# Side-chain changes in a minibinder against carbamoyl phosphate synthase small chain

One arginine stood out on the target, the small chain of carbamoyl phosphate synthase from Bacillales: it met an 84-residue minibinder through packing, a salt bridge and hydrogen bonds all at once.

Target sequence: MQGYIVLENGDYFTGTLCTELNNPVYGEAVFFTGMTGYQEVVTDPSFHGQMVVFTYPLIGQYGWNAGDNESKSLQPQALIINTLEEEGDHYASETSLCSIAEANDVPVLTDVDTRSLVKVLRDNGDMQAVITTEPPKECSLEDQAPLAELMLIPDVSVQKKIKMNNDGPHIVLWDFGTKESIGNALVELGCAVTIMPWNSTFEEIQAEKPDGVVLSNGPGNPKQMQHLLSDIKQVAESYPVMGICLGHQLLALAHGAETEKLRFGHRGANQPVIDKETNCVYITSQNHSYVVKEESLNGTGFSVKFHNINDGSVEGLVHNARAVFTAQFHPEAHPGPTDSNGLFQQFLTVVAEGKEAALHA

Starting binder: DYEEIEELFEKFKEALEEYKEKRKKGEPGLEELMEEMKEYLKKSKEWMEKNYPDFDVEKADEMLDNLKDAAQMAFAMNFILEGL

Predicted starting complex, target first:
Amino acid sequence: MQGYIVLENGDYFTGTLCTELNNPVYGEAVFFTGMTGYQEVVTDPSFHGQMVVFTYPLIGQYGWNAGDNESKSLQPQALIINTLEEEGDHYASETSLCSIAEANDVPVLTDVDTRSLVKVLRDNGDMQAVITTEPPKECSLEDQAPLAELMLIPDVSVQKKIKMNNDGPHIVLWDFGTKESIGNALVELGCAVTIMPWNSTFEEIQAEKPDGVVLSNGPGNPKQMQHLLSDIKQVAESYPVMGICLGHQLLALAHGAETEKLRFGHRGANQPVIDKETNCVYITSQNHSYVVKEESLNGTGFSVKFHNINDGSVEGLVHNARAVFTAQFHPEAHPGPTDSNGLFQQFLTVVAEGKEAALHA
Amino acid sequence: DYEEIEELFEKFKEALEEYKEKRKKGEPGLEELMEEMKEYLKKSKEWMEKNYPDFDVEKADEMLDNLKDAAQMAFAMNFILEGL
């Protein structure tokens, strides 16, 4: 079935809808640069409210494996693909990408000139879009609220705390739309984990008596969480804390820094980051539209630990006086024999040594 | 076929991880790993040049001519893959 992605600047791209489209679907069009792992991408809560354009042209060839999910549902508003590769036996089951997308009412637009579409997004920035079967010149996006104004996190956070028992340190995972890999990484390192809803107070977290707190990834504009910054600051004053992606941004805001939206986000498994202290280079997985403004860190007590090699943006922070550190990238998506536990292991070392050990990391 | 560029990127990442491990432990072989990474970059650039007429070969050549450290190699690999 022929369909279109129509961008807010008036540009449009023709494709083939994998399933029928009942109504136009709206969202912010972003692009993701990664050659594998599309199942983890489409279940990552940080994509909630967005339409994902895959830069890698062949998607679907690895099927669907229930163990690779980062959440219980598909999170993007739509998927835009050059070539959908669903050959072989798994096409005959509900385990194909198309079947899963249909079951979740997520349109998949295939046969799209994604190279040209990505160039438009690079040149003009991420922008609102609509998936439609109607003539592109008849479409209007004027009545769609910008993603930056939406409160997305309540849709992707747990409604009740969840406990995962273990014999090691007790970690509260503050859920702003967490990838399952974050909690799994902590459990694999021996932690007992309590996952807490996004709107938890400092007092509720304190009542759990954690040894440390991790602030998760999540979708949207961190400034939409303005009302939680006081609680976040109190947690950072009381416990060892690690912030990941959105959590990194929230910790910076809670200490008086500022954030800004990138023209187009860092989205892919190929983002190079450098540790300023060691000059060690990391190839990281990233999925974010916002960054902490480096010049706004004066007076916050934070020093920059990591920079993005490509654009110099802030990729991680260490607090000078508290056991608080952050990564803009996703350390849970960096597997390897020696680095599979990298930043998570550093965090747990800090948790074990208490607050004093973290002041000089 | 895209399998070649996928394999080159995976091999580059493996070489970078081994480089970081050996550097951390003070082991020899860092120069050999640097040359290995440079080779994967050259092959990746050639693959892009062959498959995508709009790939900026001149900028890629400038990057490959100025590779001094692992940071510049990671930057160059990212530039090449962003051309997909």

All structures and effects on binding here are a prediction model's presumably reasonable guesses, not measurements.

That arginine, target Arg115, engaged the binder's Tyr52, Asp54 and C-terminus, while binder helices 1 and 4 supplied the remaining contacts. Each mutant was made from and compared with the baseline, the best design up to that point.

## F12M

Binder Phe12, in helix 1, had no steady contact with the target. Benchmarked against the baseline, the F12M mutant ranked far lower for predicted binding. It could not be placed reliably on the target. The contacts did not explain this, although the ring may have supported the binder's own fold.

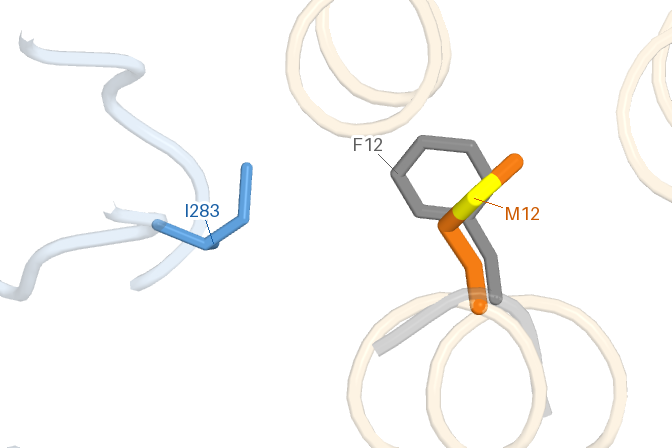
F12M laid onto the earlier pose near target Ile283, with the old side chain gray, the new one orange and the target blue. Throughout, dashed lines are the polar contacts of just the one model drawn; some don't hold up in repeat predictions, and the text doesn't count them.

## Y2Q/E17Y

In binder helix 1, Tyr2 lay against target Tyr56, Pro57 and Leu58, while Glu17 sat near the like charge of target Asp339. With Y2Q/E17Y, the binder was predicted to be far looser than the baseline. No trustworthy pose emerged. Losing an aromatic ring from a hydrophobic patch was a plausible cause, but neither change was tested alone.

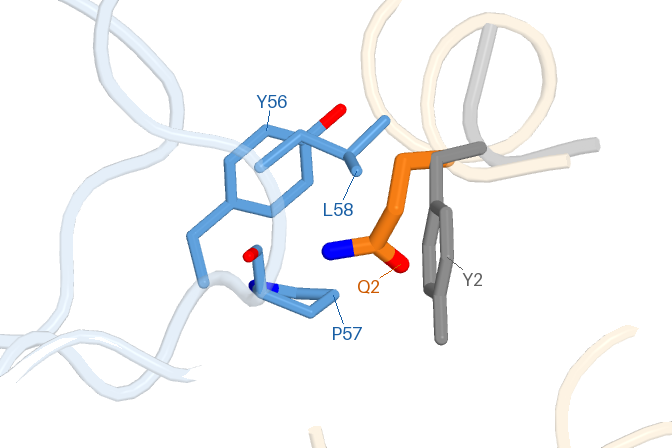
Y2Q laid onto the earlier pose, with target Tyr56, Pro57 and Leu58.

## F75V

Binder Phe75, in helix 4, rested on the target loop residues Ile309 and Asn310. F75V was predicted to be a large improvement, and it became the baseline. Valine kept both contacts, and binder Glu82 gained packing against target Arg122. The compact side chain probably let the helix settle better while still offering a nonpolar surface to the isoleucine.

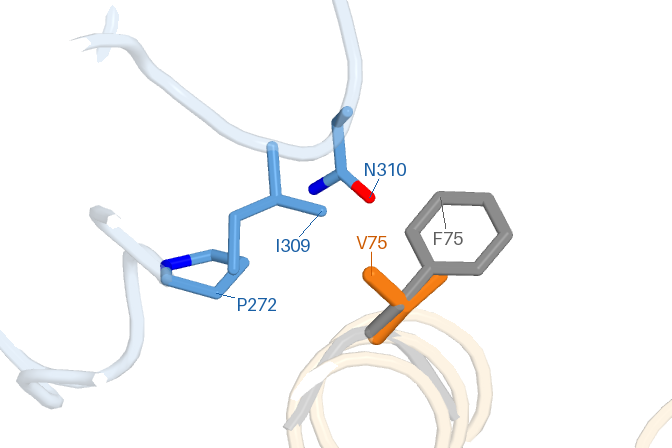
F75V with target Pro272, Ile309 and Asn310.

## F9W/K13A/L16V

Along binder helix 1, Phe9 touched target Met35, Asn270 and Ile283, Lys13 grazed target Ile283 and Pro337, and Leu16 leaned on the same isoleucine. The computed effect of F9W/K13A/L16V on binding was strongly detrimental. Trp9 and Val16 kept their partners, but Ala13 made no lasting contact. Binder Lys20 lost its hold on target Val281, and binder Glu82 its hydrogen bond to target Thr33. Redistributing bulk along the helix may have shifted it.

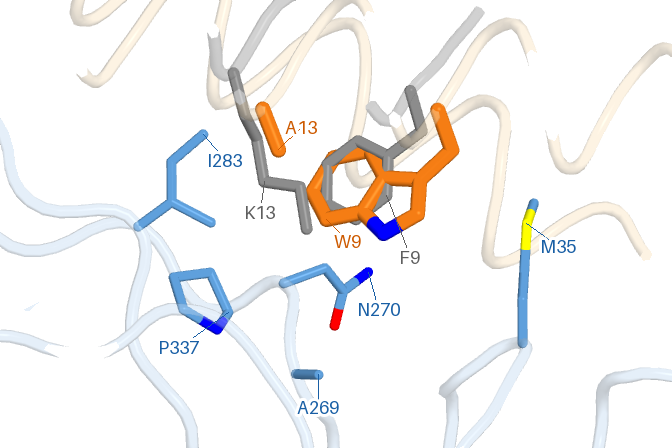
F9W and K13A with target Met35, Ala269, Asn270, Ile283 and Pro337.

## L16V/Y52W/V75Y

Binder Leu16 contacted target Ile283, the binder's loop residue Tyr52 lay against target Arg115, and binder Val75 met target Ile309 and Asn310. The modelled effect of L16V/Y52W/V75Y was strongly negative. The docking became uncertain. Returning a ring to position 75 may have undone the earlier gain, though the other changes could have shared the blame.

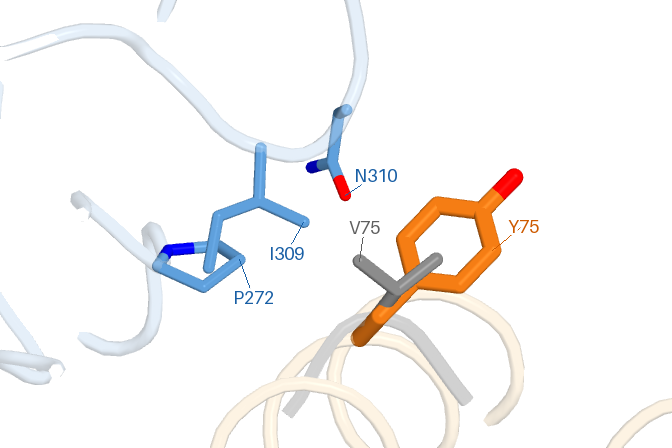
V75Y with target Pro272, Ile309 and Asn310.

## Y52L/F55Y

In the binder loop, Tyr52 packed against target Arg115 and Phe55 only brushed it. Y52L/F55Y left the predicted hold on the target far looser. Leu52 still reached the arginine, Tyr55 had no stable partner, and binder Glu82 lost touch with target Thr33. A flat ring at position 52 may suit a guanidinium group better than leucine does, but the paired changes left that unproven.

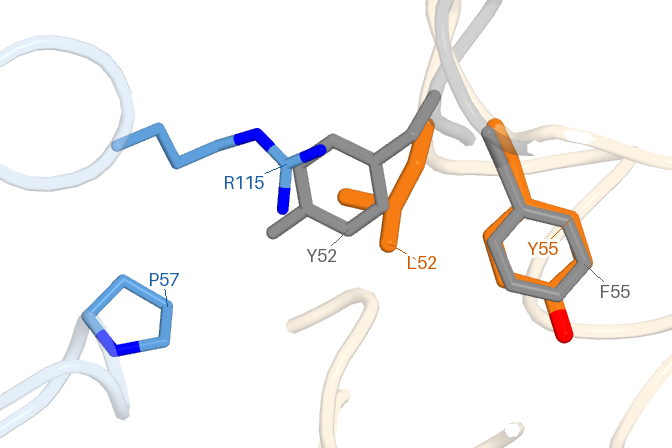
Y52L and F55Y with target Pro57 and Arg115.

## F9Y/K20N/Q72S

Binder Phe9 sat against target Met35, Asn270 and Ile283. Binder Lys20 touched target Cys280 and Val281, hydrogen-bonded to the latter's backbone and formed a salt bridge with target Asp339. Gln72, in binder helix 4, had no steady contact. Against the baseline, F9Y/K20N/Q72S ranked higher for predicted binding, and all three changes were carried forward.

Tyr9 traded target Ile283 for a hydrogen bond to the backbone of target Ala269. Asn20 kept the backbone bond without the salt bridge, and Ser72 stayed out of contact. Binder Lys13 and Arg23 engaged target Ile283 and Asn279, respectively, and binder Glu17 no longer lay near target Asp339. These adjustments may together have outweighed the lost charge pair.

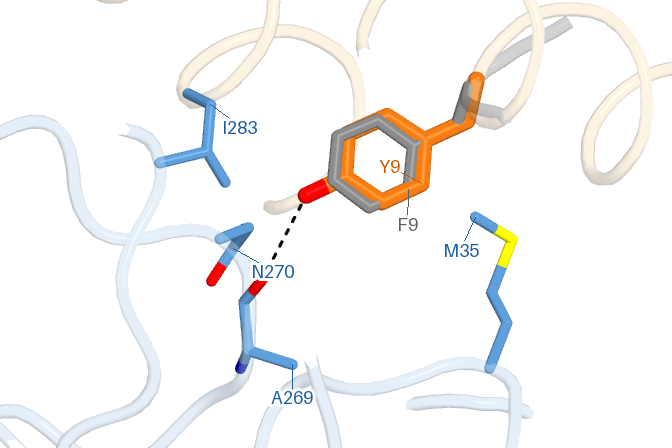
F9Y with target Met35, Ala269, Asn270 and Ile283.

## N20L

Binder Asn20 touched target Cys280 and hydrogen-bonded to the backbone of target Val281. With N20L, the binder was expected to be far looser than the baseline. It found no convincing pose. Leucine is similar in size but cannot hydrogen-bond through its side chain, which suggested that this target strand needed a polar partner, as both lysine and asparagine had been.

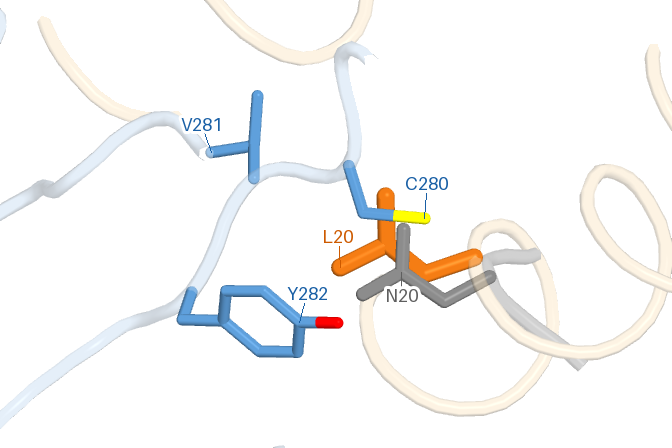
N20L laid onto the earlier pose, with target Cys280, Val281 and Tyr282.

## Y2L/N20K

Binder Tyr2 covered target Tyr56, Pro57 and Leu58, while binder Asn20 held the strand at target Cys280 and Val281. Y2L/N20K was predicted to be a setback. Leu2 covered the same patch, and Lys20 kept the backbone bond and recovered its salt bridge. However, binder Glu17 again approached target Asp339, and binder Arg23 lost its hydrogen bond to target Asn279. That reversal hinted that the shorter asparagine seated helix 1 better, although Y2L may also have contributed.

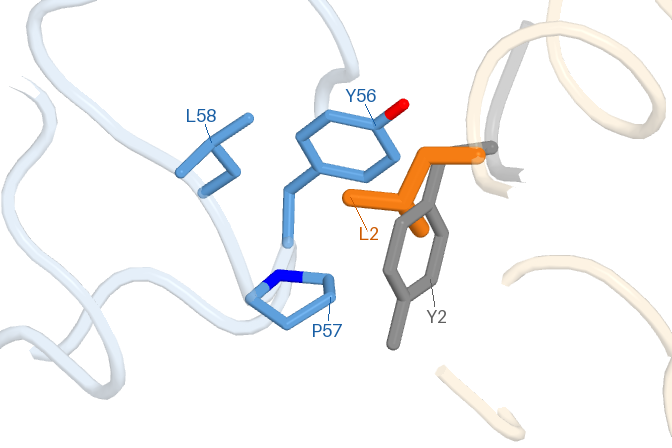
Y2L with target Tyr56, Pro57 and Leu58.

## I5Y/K13Y/V75Q

Binder Ile5, in helix 1, skimmed target Met35, while binder Lys13 and Val75 rested on target Ile283 and Ile309, respectively. The computed effect of I5Y/K13Y/V75Q was detrimental. All three new side chains packed against those partners, and Tyr13 also reached target Pro337. Yet binder Asn78 lost its hydrogen bonds to target Asn310 and the Asn270 backbone, bonding to the Asn270 side chain instead. The added packing seemed to come at the expense of polar geometry.

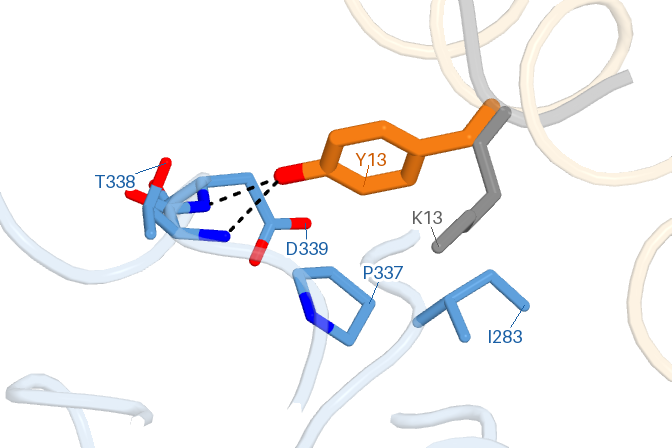
K13Y with target Ile283, Pro337, Thr338 and Asp339.

## A74V

Binder Ala74, in helix 4, lay just within reach of target Pro272, Val281 and Ile283. The effect of A74V on modelled binding was strongly negative. Valine made no steady contact, and binder Ala71, Asn78 and Leu84 came away from target Ile309, Pro272 and Met35, respectively. The branched side chain probably did not fit and displaced the helix.

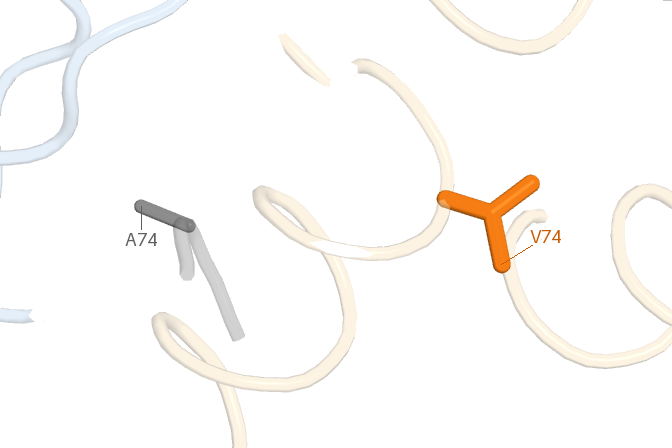
A74V with the old binder laid onto the new pose and no target residue close enough to draw.

## Y9F/R23L

Binder Tyr9 touched target Met35 and Asn270 and bonded to the backbone of target Ala269. Further along helix 1, Arg23 lay against target Asn279 and bonded to the target backbone there and at Thr278. Y9F/R23L left the predicted hold tighter, and this mutant became the baseline. Those hydrogen bonds disappeared, but Phe9 regained target Ile283 and Leu23 settled on target Cys280. Nonpolar packing apparently compensated, though neither change could be credited alone.

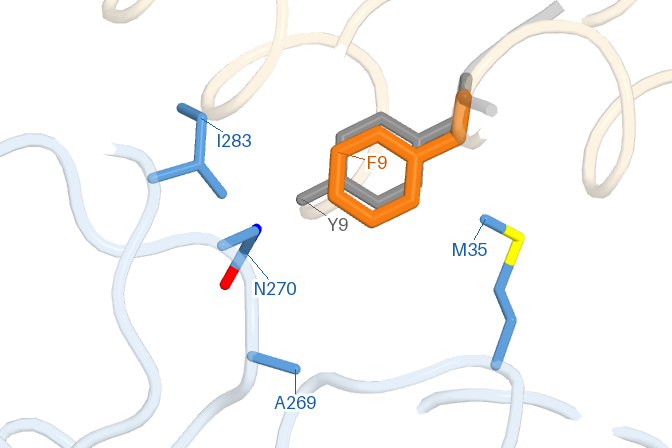
Y9F with target Met35, Ala269, Asn270 and Ile283.

## F9V/A74L/E82S

Binder Phe9 spanned target Met35, Asn270 and Ile283, and binder Ala74 grazed target Pro272, Val281 and Ile283. Glu82, in binder helix 4, touched target Thr33 and formed a salt bridge with target Arg122. Benchmarked against the baseline, F9V/A74L/E82S ranked far lower for predicted binding.

Val9 retained only the methionine, and Ser82 hardly reached the arginine. Leu74 contacted target Pro272 and Ile283, but binder Ala70, Asn78 and Leu81 all lost packing. The missing ring, the missing charge and crowding at position 74 could each have mattered.

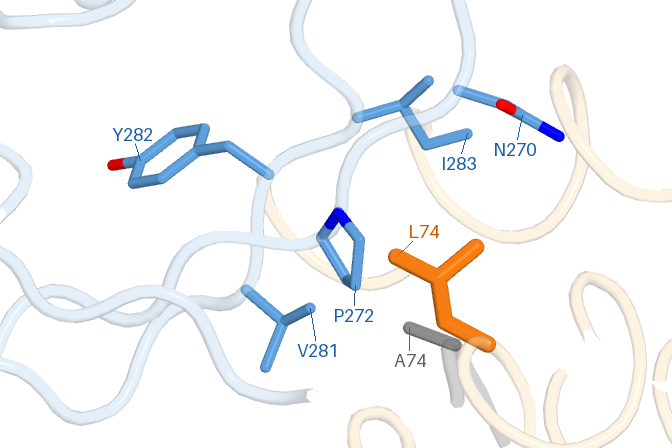
A74L with target Asn270, Pro272, Val281, Tyr282 and Ile283.

## The resulting design

The best design was the Y9F/R23L mutant, which differed from the start by K20N/R23L/Q72S/F75V. It ranked far above the start for predicted binding and had a confidently modelled interface.

Final sequence: DYEEIEELFEKFKEALEEYNEKLKKGEPGLEELMEEMKEYLKKSKEWMEKNYPDFDVEKADEMLDNLKDAASMAVAMNFILEGL

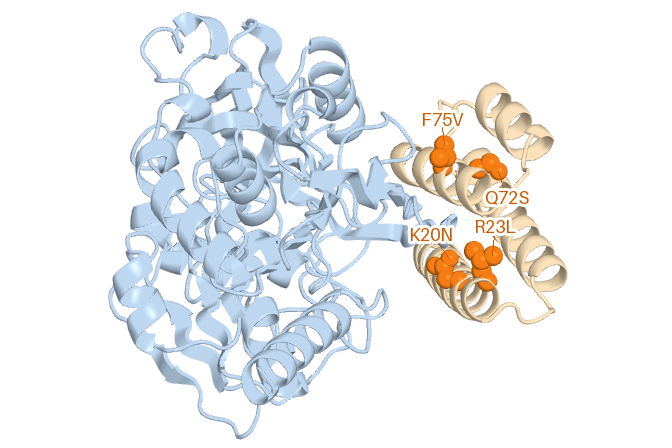
The final complex, with the target pale blue, the binder pale orange and side chains that differ from the start as orange spheres.

On binder helix 1, the predictions favored aromatic rings at position 2, against target Tyr56 to Leu58, and at position 9, against target Met35. They also favored keeping Phe12, and a hydrogen-bonding side chain at position 20 for the backbone of target Val281. In the best design, binder Leu16 and Leu23 added nonpolar contact along that strand.

On helix 4, they favored alanine at 74 and a compact hydrophobe at 75, with Asn78 bonded to target Asn270 and Asn310, and Glu82 paired with target Arg122. Binder Tyr52, Asp54 and the C-terminal backbone remained around target Arg115. Their clearest warnings were against bulk at binder positions 74 and 75 and a nonpolar side chain at 20.